# Design review: an antibody Fv against uracil-DNA glycosylase

The target, uracil-DNA glycosylase from Sporolactobacillaceae (possibly a single domain of it): MNEEIIDHYHCCASCRHFRIQTGEGKRVTMCSRLGYETKPGYQFNCWDPKPRVKRAMERKLNKG

The starting antibody Fv: VH: QVKLQQSGAEFVKAGASVKLSCKTSGYSFDYFFLHWVKQSPGQGLEWIGEILPLIDFTNYNQKFKGKATLTVDKSSSTAYMHLNSLTSEDSAVYYCTSFGGEFSSWGQGTTVTVSS VL: DIELTQSPLSLPVSLGDQASISCTSSQSLVSSEGYTSLHWYLQKPGQSPKLLIYTVSNRASGVPDRFSGSGSGTDFTLKISRVEAADLGIYFCSQSDDDSVTFGGGTKLEIK

Predicted structure:
């Protein structure tokens, strides 16, 4: 249950370090903490959810 | 090319509900936040809320909690906003938009007119 | 909530004039990661808002270099060095923090 809830939110798109920028006329998605290109759906151990996502996740954990 | 195509104008009675749509193309719909913005006649812009389709995450401006509900249909790359219990104060143009630096795109807007 | 206050509310100009629009935030817009997500939009009559300047000072694609953005912390400025007819409309600043997006009240750039 708790692991399933956390895994549901776990992706680069919900990470506080996720940034969108332009590279050669294309949208490029980046990890601003590690300084390299990533994809929105990737999961990494260093994931740090945006505070608003973290609050939503914690609410579900408390109800479940 | 990113495109956000919104549904047509709505003319509804006070107390009714309406569901607005925003069909997207030209980007990976699931992976980026999509936002809704209200523009009242002669007034500025108010942010309603956002949805991240990949994880079905929603976040609302406190003013619009209970008024607006955001959903998506990922298979058709379409976002929806449901507005309930309409009053004349809900008469406005509603935009969907993908904020995000240089690639910010806005739909054409949907006018909602609420009659008493 | 963060409030954005734009000044002036109406800015009458002659074509060719320099114009300056202010956006002041009720609190610092510098995020804990060091970003300042302050953006400028132009809404021409009958159109949707369109991005002009993102992240304080970066011009969006296709925006002429007579538009420039500057500022830091709480005080931000959009300048137009030589106003053209295509520049007329309502200018909005916006910010995004972790909780929400807010907009300034708008500045109408119009002919004297």
């Amino acid at each position: 249950m708790n692991e399933e809830i956390i895994d549901h939110y776990h992706c680069c798109a919900s990470c506080r370090h996720f940034r969108i920028q332009t590279g050669e006329g294309k949208r490029v998605t980046m990890c601003s903490r590690l300084g390299y290109e990533t994809k929105p759906g990737y999961q990494f151990n260093c994931w740090d959810p945006k505070p608003r996502v973290k609050r939503a996740m914690e609410r579900k954990l408390n109800k479940g | 090319q990113v495109k956000l195509q919104q549904s047509g104008a709505e003319f509804v009675k006070a107390g009714a509900s309406v569901k607005l749509s925003c069909k997207t193309s030209g980007y990976s719909f699931d992976y980026f936040f999509l936002h809704w913005v209200k523009q009242s006649p002669g007034q500025g812009l108010e942010w309603i809320g956002e949805i991240l389709p990949l994880i079905d995450f929603t976040n609302y401006n406190q003013k619009f909690k209970g008024k607006a509900t955001l959903t998506v249909d990922k298979s058709s790359s379409t976002a929806y906003m449901h507005l309930n219990s309409l009053t004349s104060e809900d008469s406005a143009v509603y935009y969907c938009t993908s904020f995000g630096g240089e690639f910010s795109s806005w739909g054409q807007g949907t006018t909602v007119t609420v009659s008493s | 909530d963060i409030e954005l206050t734009q000044s002036p509310l109406s800015l009458p100009v002659s074509l060719g004039d320099q114009a300056s629009i202010s956006c002041t935030s009720s609190q610092s817009l510098v995020s804990s990661e060091g970003y300042t997500s302050l953006h400028w939009y132009l809404q021409k009559p009958g159109q949707s808002p369109k991005l002009l300047i993102y992240t304080v000072s970066n011009r969006a694609s296709g925006v002429p270099d007579r538009f420039s953005g500057s500022g830091s912390g709480t005080d931000f400025t959009l300048k137009i060095s030589r106003v053209e007819a295509a520049d007329l409309g309502i200018y909005f600043c916006s910010q995004s923090d972790d909780d929400s997006v807010t907009f300034g009240g708008g500045t109408k750039l119009e002919i004297k």

The site spanned a strand (Phe18 to Gln21), helical patches around His8 and Arg52, and loop residues including Arg16, Pro40 and Lys50. It mixed positive charges with hydrophobic surface. Heavy- and light-chain residues carry the prefixes H: and L:, target residues have none, and numbering is sequential along each chain. All structures and binding effects described here were computed, not measured.

At the start, H:Phe32 lay against Phe18 and Ile20, H:Phe33 against Lys50, and H:Phe57 against Arg52, Val53 and Ala56. H:Glu50, L:Glu33 and L:Asp99 formed salt bridges with Arg52, Arg16 and Arg55, respectively. Each candidate was built from the best design so far and compared with it.

1. H:Phe57His with L:Tyr35Pro ranked far lower than the start. The model could not place this Fv reliably, so its contacts were unknown. Histidine offers a more polar ring to the helix at Val53, while proline gives up the tyrosine's packing on Arg19 and hydrogen bond to target Ser32. Either could have mattered.

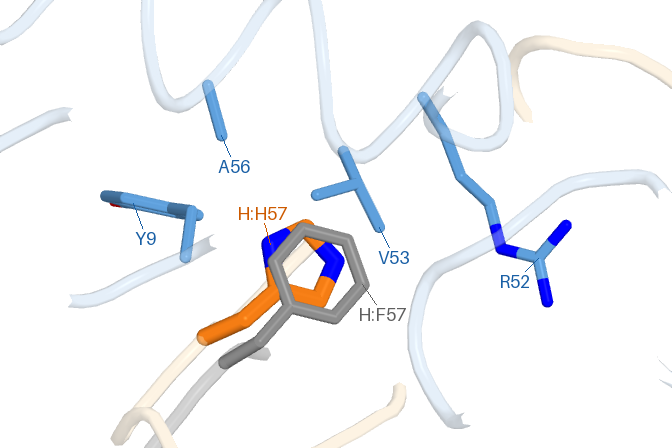
H:Phe57His beside Tyr9, Arg52, Val53 and Ala56, with the old side chain gray, the new one orange and target residues blue. Dashes in these pictures mark polar contacts in a single prediction; the discussion ignores those that don't recur across predictions.

2. H:Phe32Gln, H:Phe57Tyr and L:Tyr35Trp made the Fv far less likely to bind, by the model. Again no dependable binding mode emerged. Putting polar glutamine against Phe18 and Ile20 was a plausible cost, although the two enlarged aromatic side chains could not be cleared.

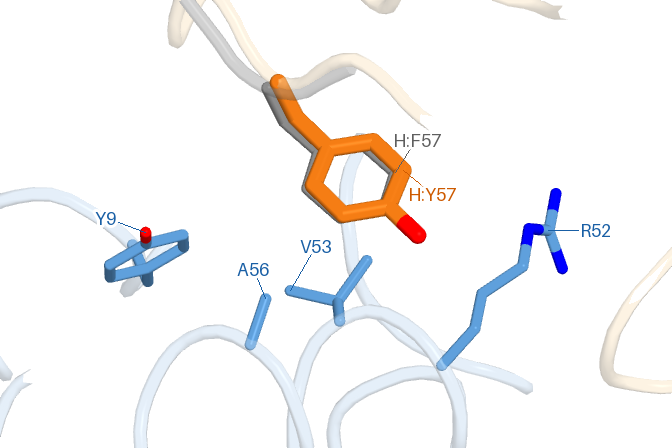
H:Phe57Tyr beside Tyr9, Arg52, Val53 and Ala56.

3. H:Leu54Arg with H:Gly101Asn ranked far higher and became the best design so far. In CDR-H2, leucine had packed on Cys11, whereas arginine only grazed His8. In CDR-H3, asparagine brushed Arg52 where glycine had made no steady contact. Elsewhere, H:Ile55 reached Val53, and H:Phe99 replaced H:Phe103 against Arg27. These modest shifts did not explain so large a gain, and neither change could be credited alone.

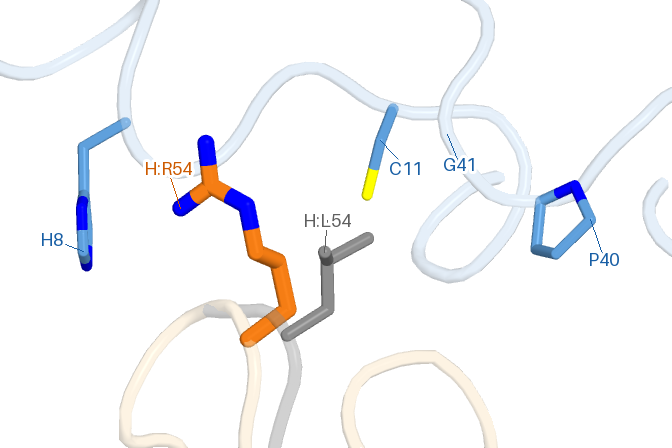
H:Leu54Arg beside His8, Cys11, Pro40 and Gly41.

4. H:Tyr31Asp with H:Phe32Tyr, both in CDR-H1, left predicted binding about the same and was not kept. The smaller H:Asp31 held Pro40 but let go of Ala13 and Gly41. H:Tyr32 kept Ile20, Thr29 and Pro40 while losing Phe18. H:Arg54 now packed on Cys11 and Gly41, perhaps offsetting those losses.

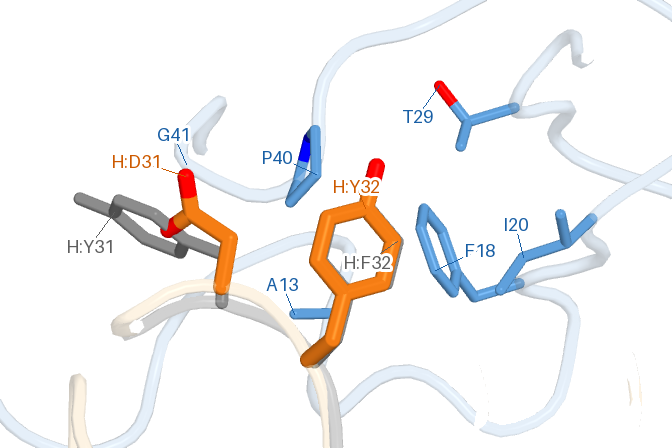
H:Tyr31Asp and H:Phe32Tyr beside Ala13, Phe18, Ile20, Thr29, Pro40 and Gly41.

5. H:Tyr31Asp, H:Gly100Glu and L:Ser100Thr were superior by the score, and all were carried forward alongside H:Arg54 and H:Asn101. Where glycine had only skimmed Ile20, H:Glu100 packed on it and formed a salt bridge with Lys50. That pairing was the likeliest source of the gain, though it was not isolated. H:Asp31 again kept only Pro40, and neither residue at L:100 made steady contact. H:Arg54 settled on Cys11 and Gly41, and H:Asn101 gained Arg19.

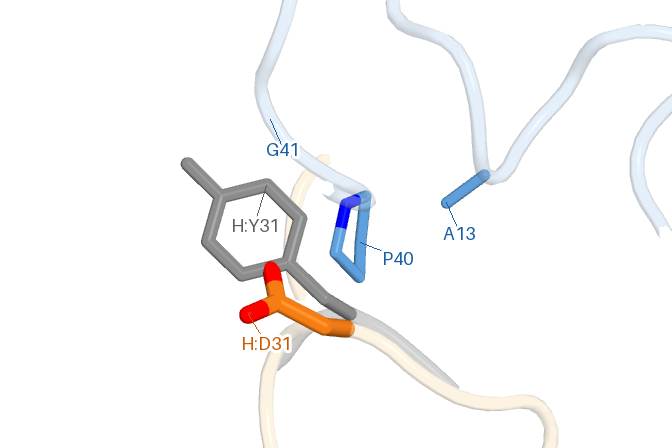
H:Tyr31Asp beside Ala13, Pro40 and Gly41.

6. H:Phe33Asp with H:Glu100Val was predicted to impair binding severely. Aspartate traded the ring's packing on Lys50 and Arg52 for a salt bridge to Arg52. Valine kept Ile20 but could not pair with Lys50, and neighboring H:Asn101 lost its hydrogen bond to the Ile20 backbone. The new charge pair apparently could not repay these losses.

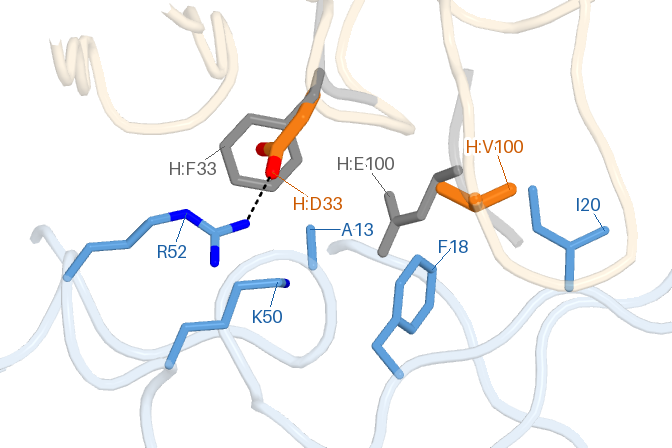
H:Phe33Asp and H:Glu100Val beside Ala13, Phe18, Ile20, Lys50 and Arg52.

7. H:Phe32Tyr, L:Val30Leu and L:Ser37Tyr ranked lower. H:Tyr32 retained the phenylalanine's contacts and added Arg27, L:Tyr37 gained a hydrogen bond to Arg19, and L:30 stayed clear of the target. The contacts did not account for the decline; crowding within CDR-L1 was one possibility.

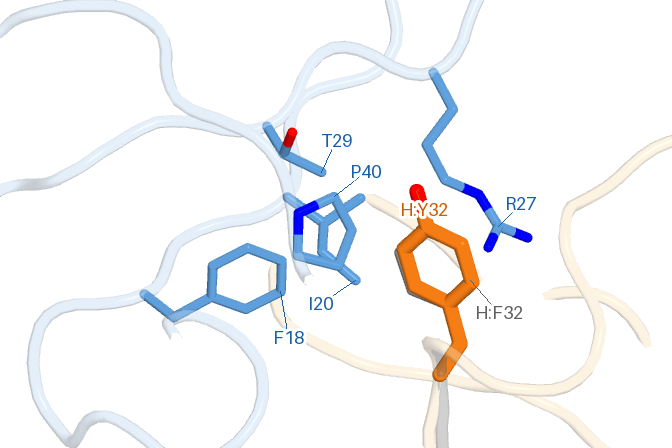
H:Phe32Tyr beside Phe18, Ile20, Arg27, Thr29 and Pro40.

8. H:Ile55Ala, L:Tyr35Phe and L:Asp98Trp were far inferior by the score. Alanine kept Tyr9 but lost His8, and phenylalanine lacked the hydroxyl that had bonded to target Ser32. In CDR-L3, aspartate had packed on Pro51 and hydrogen-bonded to the Arg52 backbone, whereas tryptophan hardly reached Arg52. The Fv shifted on the target, suggesting that these contacts had together helped position it.

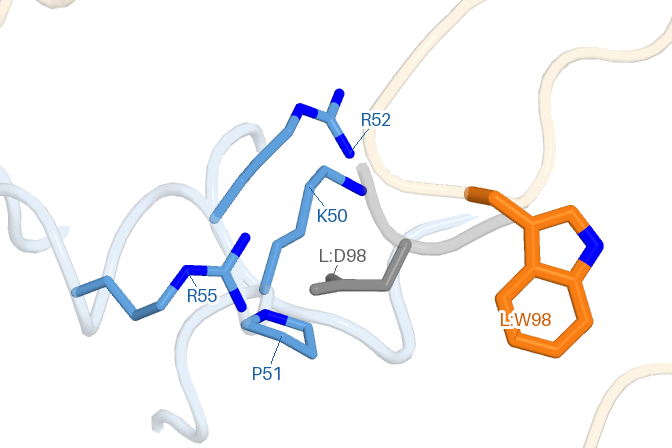
L:Asp98Trp beside Lys50, Pro51, Arg52 and Arg55.

9. With H:Glu100Phe, H:Asn101Gly and L:Tyr35Pro, binding became much less likely, by the model. Phenylalanine covered Ile20 but forfeited the Lys50 salt bridge. Glycine lost the asparagine's packing and hydrogen bond on the strand, and proline made no lasting contact. H:Glu102 also lost its backbone-to-backbone hydrogen bond with Ile20, so CDR-H3 appeared to have loosened.

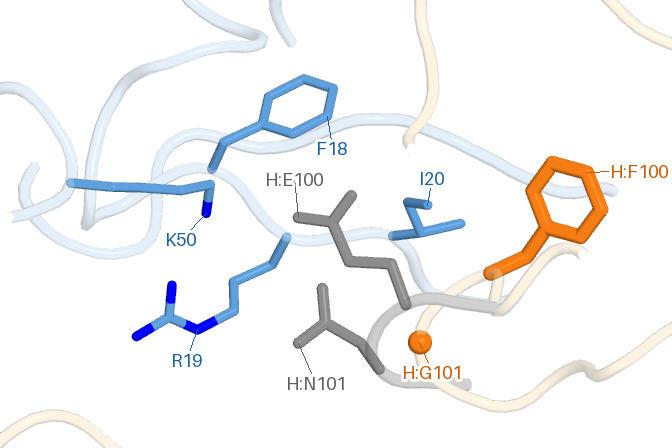
H:Glu100Phe and H:Asn101Gly beside Phe18, Arg19, Ile20 and Lys50.

10. H:Asp31Glu, H:Glu100Pro and H:Phe103Leu ranked far lower. H:Glu31 still met Pro40, and H:Leu103 kept Arg27 while adding Ile20. Proline, however, lost both Ile20 and Lys50, and the H:Glu102 backbone bond disappeared. Its lack of charge and its constrained backbone made it the leading suspect.

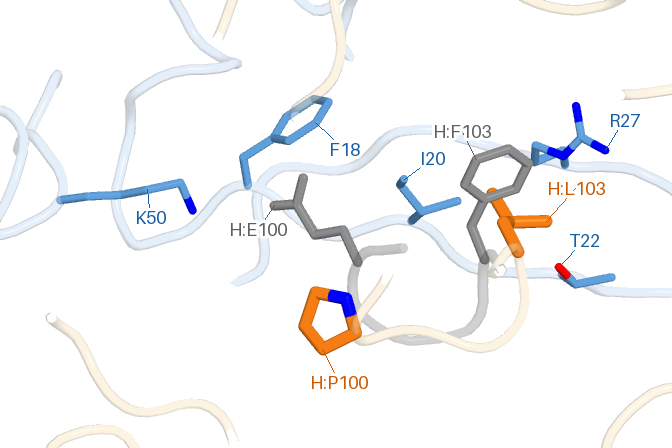
H:Glu100Pro and H:Phe103Leu beside Phe18, Ile20, Thr22, Arg27 and Lys50.

11. A large loss of binding was predicted for H:Asp56Trp with H:Asn101Tyr. Both old and new residues at H:56 merely grazed His8. Tyrosine lost all of the asparagine's steady contacts, and the Lys50 salt bridge and H:Glu102 backbone bond went too. The ring probably did not fit where the small amide had sat.

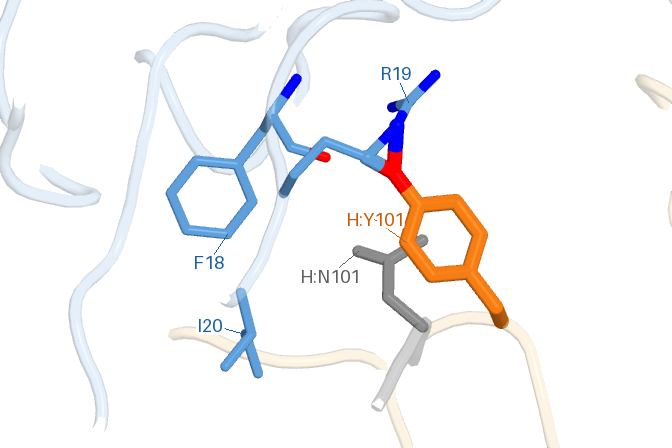
H:Asn101Tyr beside Phe18, Arg19 and Ile20.

12. H:Phe32Tyr with L:Tyr35Glu ranked about level with the best design so far and was not adopted. H:Tyr32 lost Phe18. L:Glu35 exchanged packing on Arg19 and the bond to target Ser32 for a salt bridge with Arg19, which L:Glu33 also engaged. Charge pairing seemed able to stand in for the ring here.

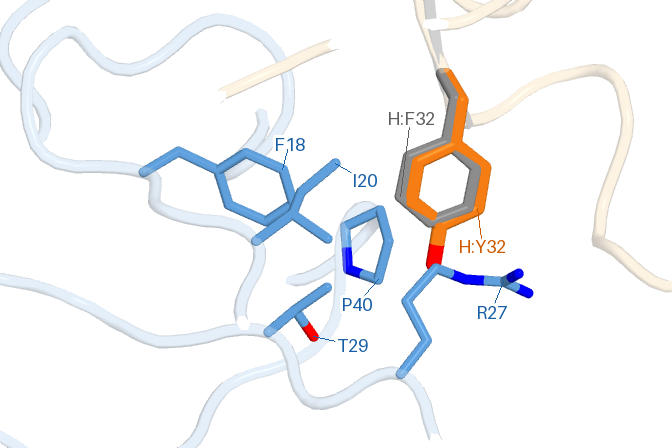
H:Phe32Tyr beside Phe18, Ile20, Arg27, Thr29 and Pro40.

13. H:Phe33Tyr, H:Phe57Val and H:Phe103Ile were inferior by the score. Each kept its predecessor's partners, with valine adding Tyr9 and isoleucine adding Ile20. Elsewhere, H:Asn59 gained Arg52 and Arg55, but L:Glu33 lost its Arg16 salt bridge and H:Phe32 left Pro40. Those indirect losses may have outweighed the gains.

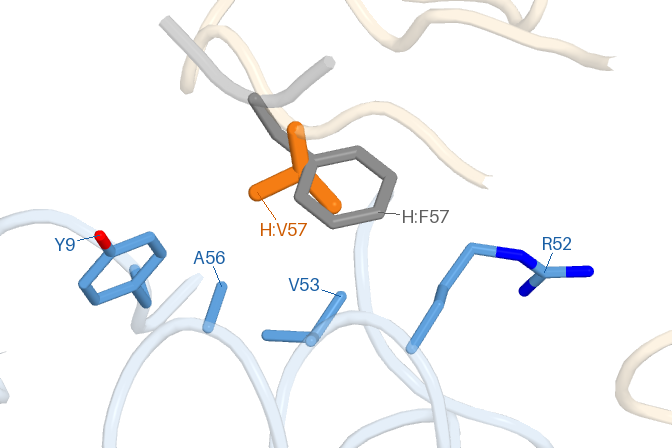
H:Phe57Val beside Tyr9, Arg52, Val53 and Ala56.

14. H:Asn101Ile with L:Asp98Tyr ranked much lower. Isoleucine, with no side-chain hydrogen bonding to offer, lost the strand, and the Lys50 salt bridge and H:Glu102 backbone bond again vanished. Tyrosine, like tryptophan before it, gave up Pro51 and the bond to the Arg52 backbone. Both changes plausibly contributed.

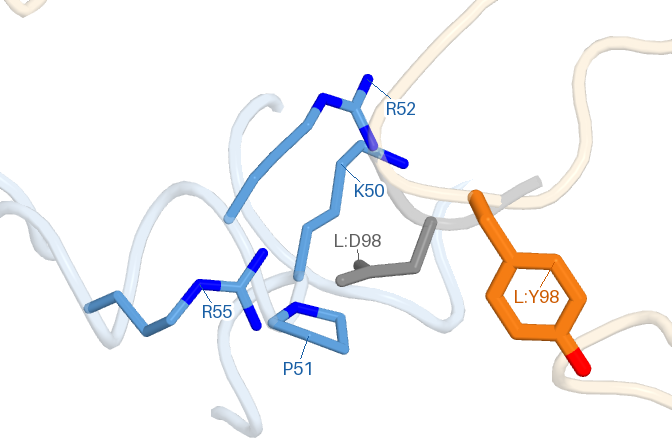
L:Asp98Tyr beside Lys50, Pro51, Arg52 and Arg55.

15. The model judged H:Phe33Glu, L:Thr55Gln and L:Asp98Ser far less likely to bind. Glutamate formed salt bridges with Lys50 and Arg52 but lost the ring's packing on Arg52. Serine bonded to Arg52 through its own backbone and lost Pro51, while L:55 remained out of contact. The H:Glu102 backbone bond and the L:Ser32 bond to Arg16 also broke. As in candidate 6, extra salt bridges did not rescue the design.

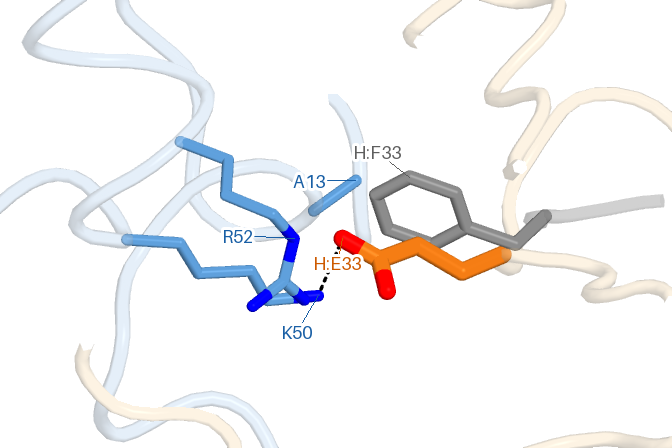
H:Phe33Glu beside Ala13, Lys50 and Arg52.

16. H:Asp56Val with H:Asn101Asp was predicted to impair binding. Aspartate, close to asparagine in shape, preserved the packing on Arg19 and Ile20 and the bond to the Ile20 backbone. Valine lost only a glancing touch on His8. Contacts left the decline unexplained, though a third consecutive acid between H:Glu100 and H:Glu102 may have been unfavorable.

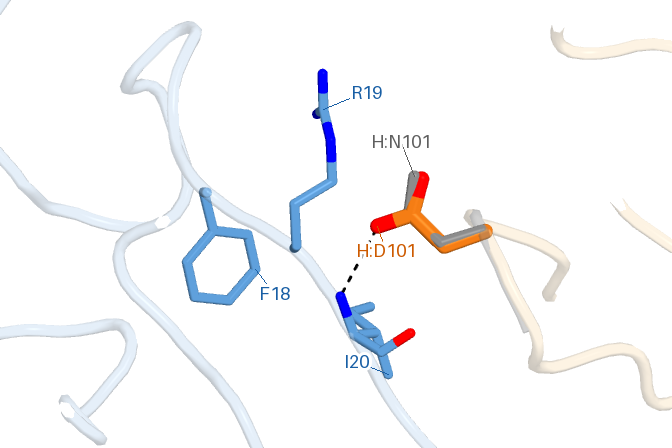
H:Asn101Asp beside Phe18, Arg19 and Ile20.

17. H:Arg54His, H:Asn101Ala and H:Phe103Asp proved far inferior by the score. Histidine kept Cys11 but lost Gly41, and aspartate replaced packing on Arg27 with a salt bridge. Alanine scarcely reached Ile20, and the Lys50 salt bridge and H:Glu102 backbone bond were lost once more. Small size alone apparently did not suffice at H:101.

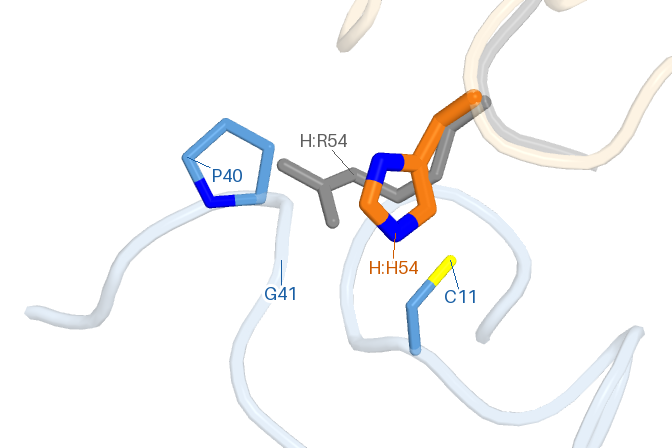
H:Arg54His beside Cys11, Pro40 and Gly41.

18. H:Arg54Tyr with H:Asp56Gln ranked far lower. Tyrosine met Cys11 and Gly41 as arginine had, and glutamine lost only the faint His8 contact. Farther away, H:Phe32 left Pro40, H:Glu100 left Lys50 and H:Asn101 left Arg19. The CDR-H2 changes may have altered how the other loops sat.

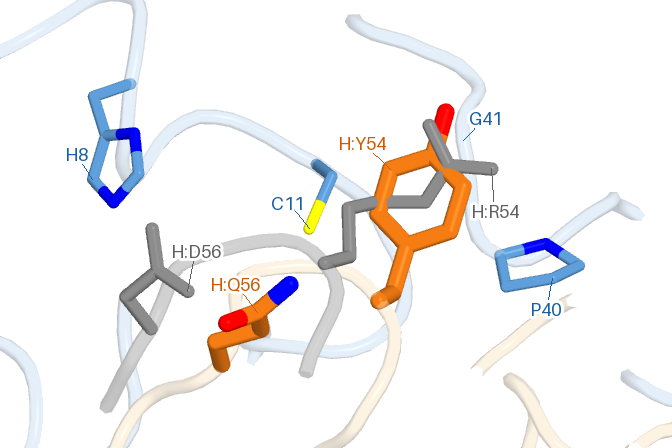
H:Arg54Tyr and H:Asp56Gln beside His8, Cys11, Pro40 and Gly41.

The best design overall was candidate 5, which ranked far higher than the start and had a confidently predicted interface. It carried H:Tyr31Asp, H:Leu54Arg, H:Gly100Glu, H:Gly101Asn and L:Ser100Thr.

Its sequence: VH: QVKLQQSGAEFVKAGASVKLSCKTSGYSFDDFFLHWVKQSPGQGLEWIGEILPRIDFTNYNQKFKGKATLTVDKSSSTAYMHLNSLTSEDSAVYYCTSFENEFSSWGQGTTVTVSS VL: DIELTQSPLSLPVSLGDQASISCTSSQSLVSSEGYTSLHWYLQKPGQSPKLLIYTVSNRASGVPDRFSGSGSGTDFTLKISRVEAADLGIYFCSQSDDDTVTFGGGTKLEIK

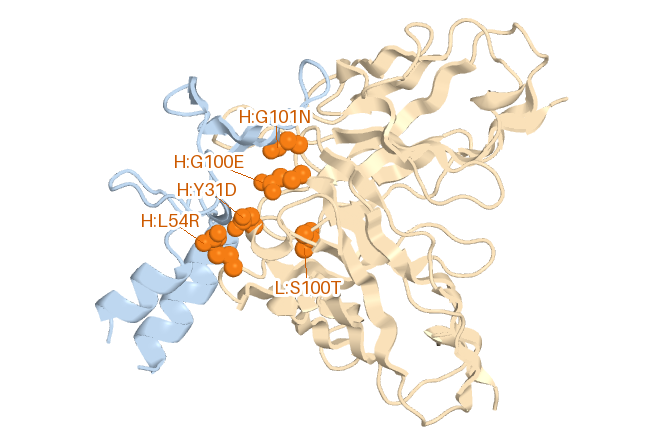
The final complex, with the target pale blue, the binder pale orange and side chains that differ from the start as orange spheres.

The predictions favored a CDR-H3 fitted closely to the strand around Ile20, although no change was tested alone. That meant glutamate at H:100 to reach Lys50, a compact, neutral hydrogen-bonding side chain at H:101, and the H:Glu102 backbone paired with Ile20. Around this they favored phenylalanine at H:32, H:33 and H:57, isoleucine at H:55 against His8 and Tyr9, and arginine at H:54 over Cys11 and Gly41. Acids at H:50, L:33 and L:99 met the target's arginines, while L:Asp98 held the Arg52 backbone. Tyrosine at H:32 and glutamate at L:35 appeared tolerable.

The predictions argued against uncharged replacements for H:Glu100, nonpolar or bulky residues at H:101, large rings at L:98 and proline at L:35. Every candidate that replaced H:Asp56 also ranked lower, despite its slight contact. Although the site was positively charged, candidates that traded H:Phe33 or H:Phe103 for an acid ranked far lower even with new salt bridges. The model favored added negative charge where it came with packing and left the hold on Ile20 intact.